# Shaping an antibody Fv against a DUF2218 protein

Our target is a bacterial DUF2218 domain-containing protein.

Target sequence: MTPRTSLARVATASPARYLGQLCKHFAHRIPAAHDAESGWIEFPFGRCDLAADGEVLAMSVAAANDEDLARMEDVIARHLVRFAFREPPEIVWQRGEG

Starting Fv: VH: QVQLQESGPGLVKPSETLSLTCTVSGGSISSSNYYWGWIRQPPGKGLEWIGSIIYRGYTIYNPSLKSRVTISVDTSKNQFSLKMNSMTAADTAVYYCARQEEKYDESDGFFFIDPIDYWGQGTLVTVSS VL: QSALTQPPSVSGAPGQRVAISCTGSSANTGGDFRAHWYQQLPRTAPKLLIYGNINRPSGVPDRFSGSQSGTSASLVITGLQPEDEADYFCQSLEFLTIRSVFGTGTKVTVL

Predicted structure:
């Protein structure tokens, strides 16, 4: 069984801050952890891996099927938009090979 | 004083599309601290959240309705809108527009809590042939 | 999507205390619970009464108060007045999705 994947590379002045905010938020209820430049979050319907590099926040999501993958994309994006209200990000997802 | 006013048709035929507009006065729809939502209430029944849109066009919908609902913003008119396709008699309700104030509960983490601080007066939409 | 559970009705005489519960499952709320309460007088739009379990907006009488315990929240009205006869709804956001969910509603009758 091959997971479905999607990646967004988000331009931001604060990639490590948003990475930390995302991971800390979800860690209250589901498994999540991070260090200064990378993190992960395990959802019931998929997984998100995050990396901060320069002025880019890379968000990689994976799920068992296309419906759950769309769910992962949506949930991560709307949380990032909430944390980044002062510098609204542009989030464009690139689906991996099926 | 922020005020919200719904406008649109009071009668819609089965299978047709409902289109409602909420005009915001006394405040800007473009403010980043507020979300704009639609709620409905069938006569004599409870409140059902339809969906909310934030400043940059990101939307969150009730999963039971999302296949037939679109919420959009027109910043030039200080308005936001609801479009709901494929109306049936079960969709007869008072429709409210609403403003949600972005809020966090800072105790023990980051909870998004976003109470509705202003409601429109509501507009009855009847679905009948 | 599950609604939050409220009793269908409560009643009290003027001056008495009534309490309204609002309950979600731990799957819905994830443990801690952040409830808002709205008062809907007959034939009017709802009005915010309490937010974040305990916070009372300016202009709301102090006889209205809120509390929470685990997956449940409570609205208490002390010194019940005839004008408190209304429907009361709780609401919260789902933790993982930020989706809004309303309670089933409670009619308060003043005897």
């Amino acid at each position: 069984m091959t997971p479905r994947t999607s990646l967004a590379r988000v331009a931001t002045a604060s990639p490590a801050r948003y990475l930390g905010q995302l991971c800390k938020h979800f860690a209250h209820r589901i498994p999540a952890a991070h260090d200064a430049e990378s993190g992960w979050i395990e959802f019931p319907f998929g997984r998100c891996d995050l990396a901060a590099d320069g002025e880019v926040l890379a968000m990689s999501v994976a799920a068992a099927n296309d419906e759950d993958l769309a769910r992962m994309e949506d949930v991560i994006a709307r949380h990032l938009v909430r944390f980044a209200f002062r510098e609204p990000p542009e989030i464009v997802w690139q689906r991996g090979e099926g | 004083q922020v005020q919200l006013q719904e406008s649109g048709p009071g009668l819609v035929k089965p299978s047709e599309t409902l289109s409602l507009t909420c005009t915001v006065s006394g405040g800007s729809i473009s403010s980043s601290n507020y979300y704009w939502g639609w709620i409905r209430q069938p006569p004599g029944k409870g409140l059902e959240w339809i969906g909310s849109i934030i400043y940059r066009g990101y939307t969150i919908y009730n999963p039971s309705l999302k296949s037939r609902v679109t919420i959009s913003v027109d910043t030039s008119k200080n308005q936001f809108s609801l479009k709901m396709n494929s109306m049936t008699a079960a969709d007869t309700a008072v429709y409210y527009c609403a403003r949600q104030e972005e809020k966090y509960d800072e105790s023990d983490g980051f909870f998004f809590i976003d109470p509705i601080d202003y409601w429109g007066q509501g507009t009855l939409v009847t679905v009948s042939s | 999507q599950s609604a939050l559970t409220q009793p269908p009705s409560v009643s009290g005489a003027p001056g008495q205390r009534v309490a309204i519960s609002c309950t979600g499952s731990s799957a819905n709320t994830g443990g801690d619970f952040r409830a808002h309460w709205y008062q809907q007088l007959p034939r009017t739009a709802p009005k915010l009464l309490i937010y974040g379990n305990i916070n009372r907006p300016s202009g709301v009488p102090d006889r209205f108060s809120g509390s929470q315990s685990g997956t449940s929240a409570s609205l208490v009205i002390t010194g019940l007045q005839p004008e408190d006869e209304a429907d009361y709804f709780c609401q919260s956001l789902e933790f993982l999705t930020i989706r809004s969910v309303f309670g089933t509603g409670t009619k308060v009758t003043v005897l």

Nobody has measured binding here: every structure and every effect comes from a structure prediction model.

## CDR-L3 at the Arg78 helix

Numbering each chain sequentially, we begin with VL Ile98→Trp. The isoleucine rests against the target's Arg78 and His79.

Computed binding goes down. Tryptophan keeps those neighbours and reaches target Arg82, but VH Phe112 loses touch with target His79. The big ring may be crowding a shared surface, and the starting Fv remains the working design.

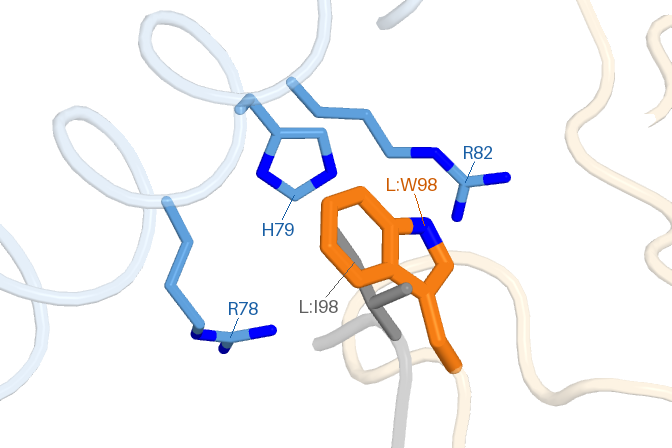
VL Ile98→Trp, with the old side chain in gray, the new one in orange, and target Arg78, His79 and Arg82 in blue. The close-ups each come from a single predicted structure, whose polar contacts are dashed; the discussion ignores those that don't recur across predictions.

Now take the same isoleucine, lying on Arg78 and His79, and make VL Ile98→Gly.

Computed binding drops sharply, and the model cannot place the antibody reliably. Glycine presumably empties a useful hydrophobic contact and loosens the loop, so isoleucine stays.

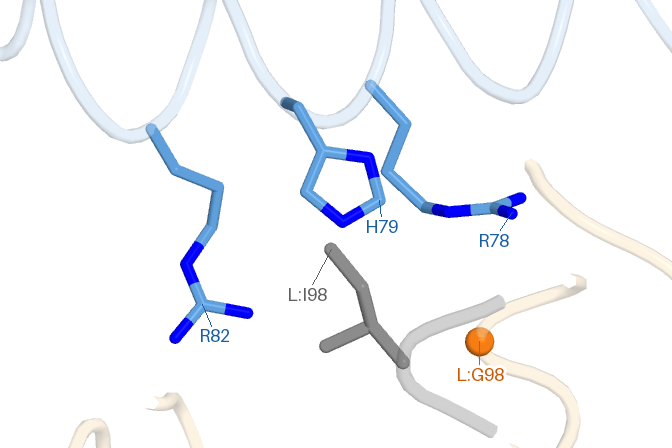
VL Ile98→Gly beside target Arg78, His79 and Arg82.

## CDR-H3 and its neighbouring loops

Next comes VH Phe110→Gly. This phenylalanine leans on target His25 and hydrogen-bonds to it through the backbone.

Computed binding goes up, and this variant becomes the working design. Glycine only grazes His25, but VH Tyr104 now sits against that histidine and hydrogen-bonds to it, while VH Tyr35 lets go of target Arg82. Removing the ring probably lets the loop settle differently and bring in another residue.

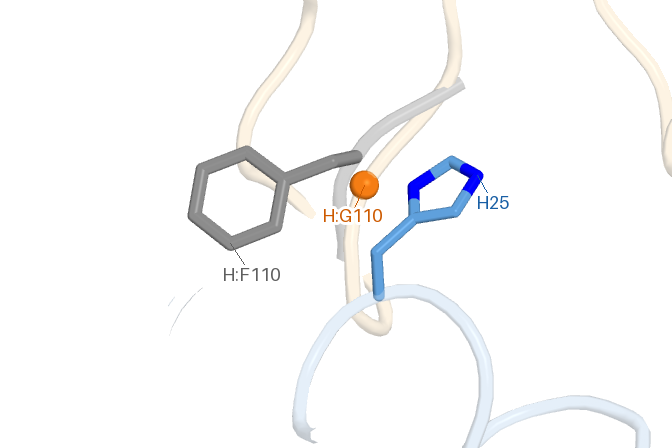
VH Phe110→Gly beside target His25.

What about VH Lys103→Gln? The lysine makes only glancing contact with target Arg82.

Computed binding holds about level, so we keep lysine. Glutamine finds no lasting partner, although VH Ile54 gains contact with Arg82. Position 103 seems to contribute little.

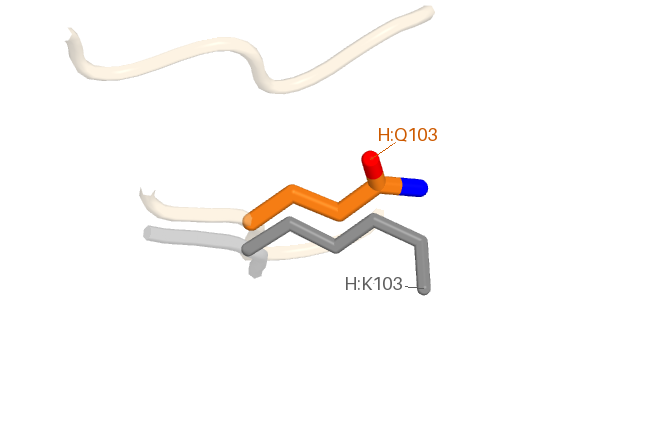
VH Lys103→Gln, with no target residue near enough to draw.

The next variant combines VH Arg56→Ser/Glu101→Tyr with VL Phe95→Trp/Ile98→Leu. In the working design, neither VH residue touches the target consistently. VL Phe95 lies against target His25, Phe26 and Arg29, and VL Ile98 against Arg78, His79 and Arg82.

Up goes computed binding, and we carry all four swaps forward. VH Ser56 meets target Pro88, while VH Tyr101 stays unengaged. VL Trp95 keeps Phe26 and Arg29, leaves His25 and makes a backbone hydrogen bond to His79, and VL Leu98 inherits isoleucine's partners.

Elsewhere in VH, Ser32 and Asn33 reach target Phe85 as Glu102 leaves it, Tyr35 regains its hydrogen bond to Arg82, and Tyr104 stops packing against His25. The overall fit may be better, but we cannot credit any single swap.

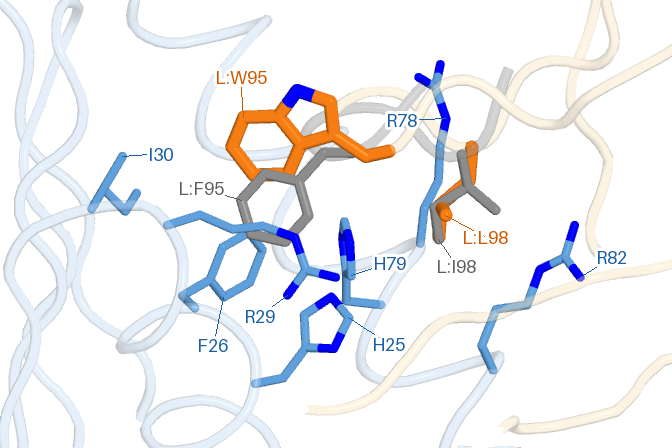
VL Phe95→Trp/Ile98→Leu among target His25, Phe26, Arg29, Ile30, Arg78, His79 and Arg82.

Consider VH Glu102→Phe, which replaces a glutamate lying alongside target Arg82.

Computed binding goes down a long way, and we discard the swap. The antibody docks differently, with Phe102 against target Arg29, Ile30 and Pro44. An acid beside the positive Arg82 plausibly helps hold the original orientation, while an aromatic ring favors other surroundings.

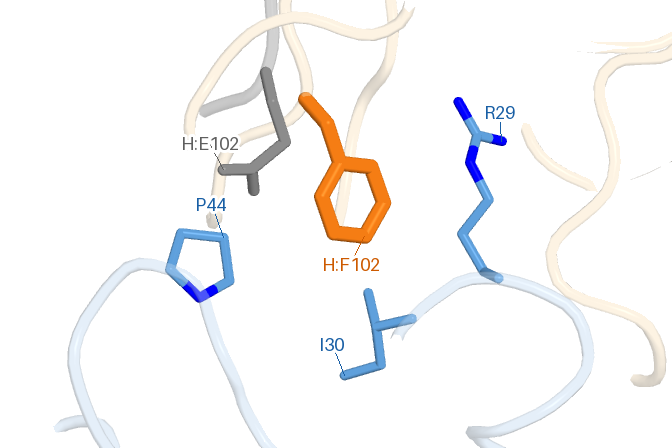
VH Glu102→Phe with target Arg29, Ile30 and Pro44, the old binder overlaid on the new pose.

## Around Arg78 and Arg82

Back in CDR-L3, we have VL Arg99→Ser. This arginine sits near target Arg78, positive beside positive.

There is essentially no change in computed binding, and arginine stays. Serine just brushes Arg78, and VH Tyr104 packs against target His25 again. Perhaps the repulsion costs little, as can happen when water screens the charges.

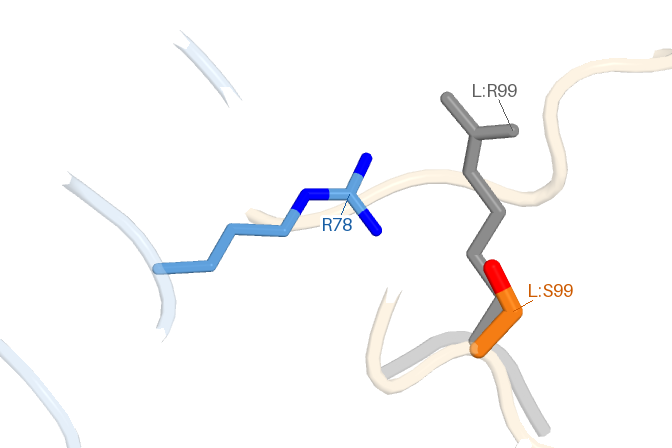
VL Arg99→Ser beside target Arg78.

Nearby is VL Thr97→Ser, where the threonine's backbone hydrogen-bonds to target Arg78.

Computed binding again stays about where it is, so we retain threonine. Serine makes the same bond, and the VH Tyr104 packing on target His25 returns. Since the bond uses the main chain, threonine's methyl group is probably dispensable.

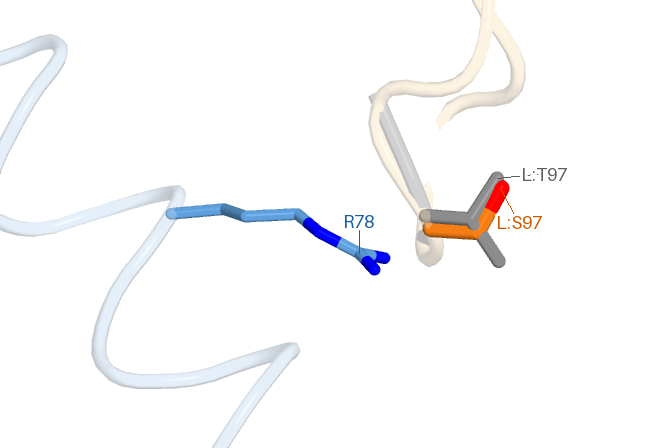
VL Thr97→Ser beside target Arg78.

Now we make VH Ile60→Val/Glu102→Arg/Phe112→His/Asp114→Asn. Ile60 touches target Arg78. The others converge on target Arg82: Glu102 lies against it, Asp114 forms a salt bridge with it, and Phe112 nestles between it and target His25 and Phe83.

Computed binding falls steeply, leaving no trustworthy docked structure, and we keep none of these swaps. Removing two acids and adding a positive charge near Arg82 is a likely cause, though the swaps at 60 and 112 could matter too.

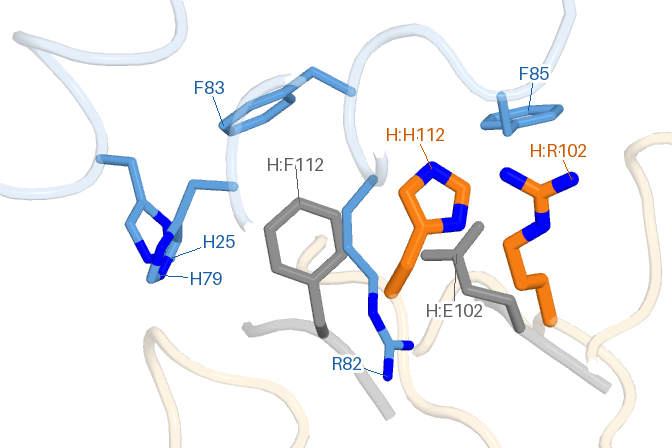
VH Glu102→Arg/Phe112→His with target His25, His79, Arg82, Phe83 and Phe85, the variant overlaid on the earlier pose.

Another combination is VH Tyr35→Phe/Ile54→Phe/Ile60→Val/Gly109→Ser. Tyr35 rests on target Arg82 and hydrogen-bonds to it, and Ile60 touches target Arg78. Ile54 skims target Val81, as Gly109 does target His25 and His28.

Computed binding goes down, leaving the working design unchanged. Phe35 touches target Arg82 and Phe85 without the hydrogen bond, and Val60 has no stable contact. Phe54 reaches target Phe85 and Arg86, and the Ser109 backbone bonds to His28.

Elsewhere in VH, Ser32 and Asn33 leave Phe85 as Glu102 reaches it, Ser32 gains a backbone bond to Arg86, and Tyr55 leaves target Pro88. Losing the tyrosine hydroxyl and isoleucine's reach may outweigh the gains, but this variant cannot separate them.

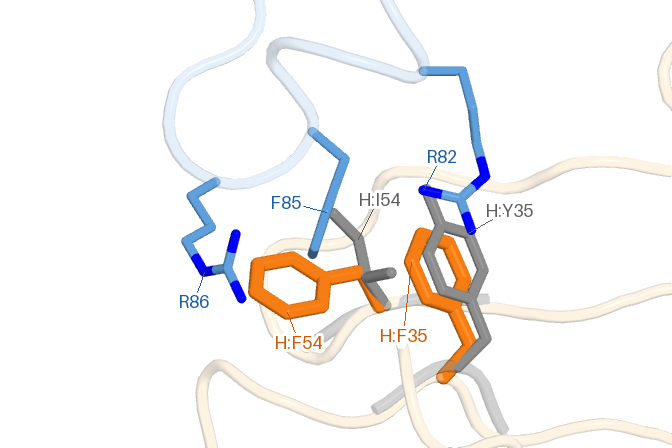
VH Tyr35→Phe/Ile54→Phe with target Arg82, Phe85 and Arg86, the old binder overlaid on the new pose.

## Along CDR-L1, CDR-L3 and CDR-H3

With VL Gly31→Asp, we change a CDR-L1 glycine that has no regular partner on the target.

The swap sends computed binding down, so glycine remains. Aspartate finds no partner either, and VH Tyr104 regains its packing on target His25. These contacts do not explain the loss.

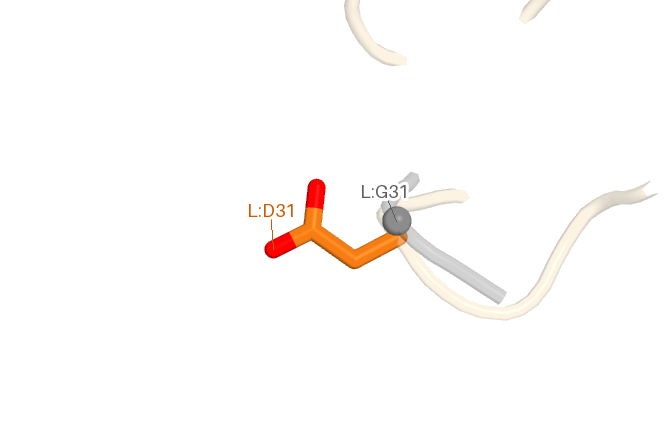
VL Gly31→Asp, with no target residue near enough to draw.

For VL Thr97→Pro, recall that the threonine holds target Arg78 by a backbone hydrogen bond.

Computed binding plunges, the model settles on no dependable arrangement, and we set the variant aside. Proline lacks an amide hydrogen and restricts the main chain. Given that serine is tolerated, backbone geometry or bonding is probably what matters here.

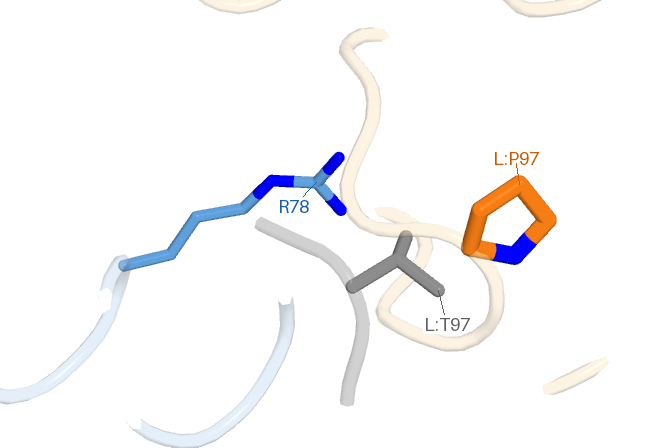
VL Thr97→Pro with target Arg78, the variant overlaid on the earlier pose.

Then comes VH Gly110→Glu. In the working design, this glycine's backbone hydrogen-bonds to target Arg29.

Computed binding goes down, and we stay with glycine. Yet glutamate keeps that bond, forms a salt bridge with target Lys24, adds a backbone bond to His25 and lies against His28. Among the shifts elsewhere, VH Tyr35 loses its hydrogen bond to target Arg82. Since glycine outperforms both phenylalanine and glutamate, this turn may need room or flexibility more than added contacts.

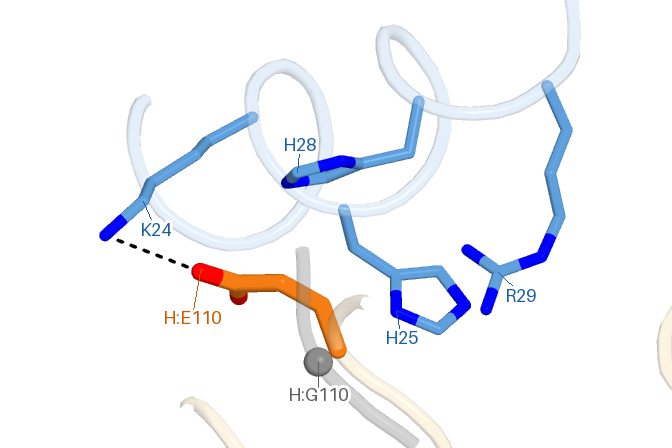
VH Gly110→Glu among target Lys24, His25, His28 and Arg29.

## CDR-H2 and CDR-H1

Over in CDR-H2, we try VH Tyr58→Arg. The tyrosine lies across target Arg78 and Val81.

This takes computed binding down, so tyrosine stays. Arginine keeps Val81 but loses Arg78, and VH Glu102 comes away from target Arg82, although VH Tyr104 regains its His25 packing. A neutral ring likely suits this arginine-rich helix better than another positive charge.

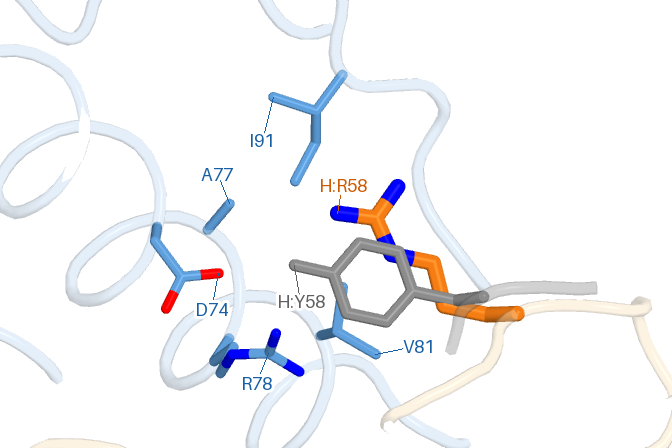
VH Tyr58→Arg among target Asp74, Ala77, Arg78, Val81 and Ile91.

In CDR-H1, VH Ser32→Gly replaces a serine that touches target Phe85.

Computed binding goes up, and we adopt the swap. Glycine itself hardly reaches Phe85, but VH Tyr35, Ile54 and Tyr55 now gather against that ring. A smaller, more flexible residue probably lets its neighbours close in.

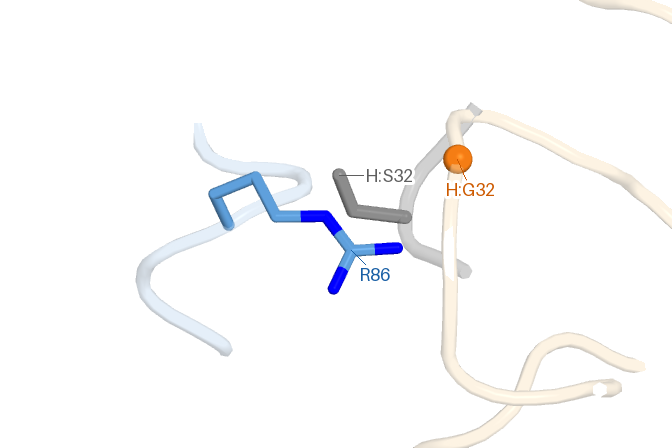
VH Ser32→Gly with target Arg86, the old binder overlaid on the new pose.

## The whole interface

That last variant is our best overall. It carries VH Ser32→Gly/Arg56→Ser/Glu101→Tyr/Phe110→Gly and VL Phe95→Trp/Ile98→Leu. Its computed binding is far above that of the starting Fv, and its interface is predicted with confidence.

Final Fv: VH: QVQLQESGPGLVKPSETLSLTCTVSGGSISSGNYYWGWIRQPPGKGLEWIGSIIYSGYTIYNPSLKSRVTISVDTSKNQFSLKMNSMTAADTAVYYCARQYEKYDESDGGFFIDPIDYWGQGTLVTVSS VL: QSALTQPPSVSGAPGQRVAISCTGSSANTGGDFRAHWYQQLPRTAPKLLIYGNINRPSGVPDRFSGSQSGTSASLVITGLQPEDEADYFCQSLEWLTLRSVFGTGTKVTVL

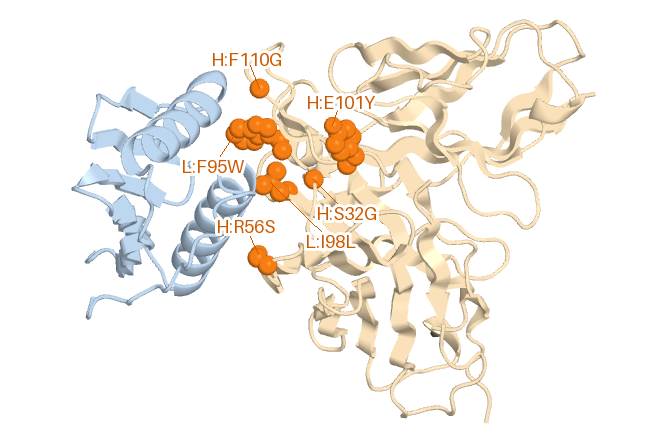
The final complex, with the target in pale blue, the binder in pale orange, and side chains that differ from the start as orange spheres.

So what does this target want? Around its Arg82, the predictions favor acids at VH 102 and 114, a hydrogen-bonding tyrosine at VH 35 and an aromatic ring at VH 112, though only 102 is tested alone. Along its Arg78, they favor tyrosine at VH 58, medium aliphatic side chains at VH 60 and VL 98, and threonine or serine at VL 97 to preserve the backbone bond.

On one flank, VL Trp95 covers target Phe26 and Arg29, VL Leu96 meets target Phe43, Phe45 and Val75, and VH Tyr104 holds target His25. On the other, VH Tyr35, Ile54 and Tyr55 surround target Phe85. Glycine is favored at VH 32 and 110, apparently to let such neighbours fit.

The predictions argue against glycine or tryptophan at VL 98, proline at VL 97, aspartate at VL 31, arginine at VH 58, large side chains at VH 110, and stripping away the acids that face Arg82.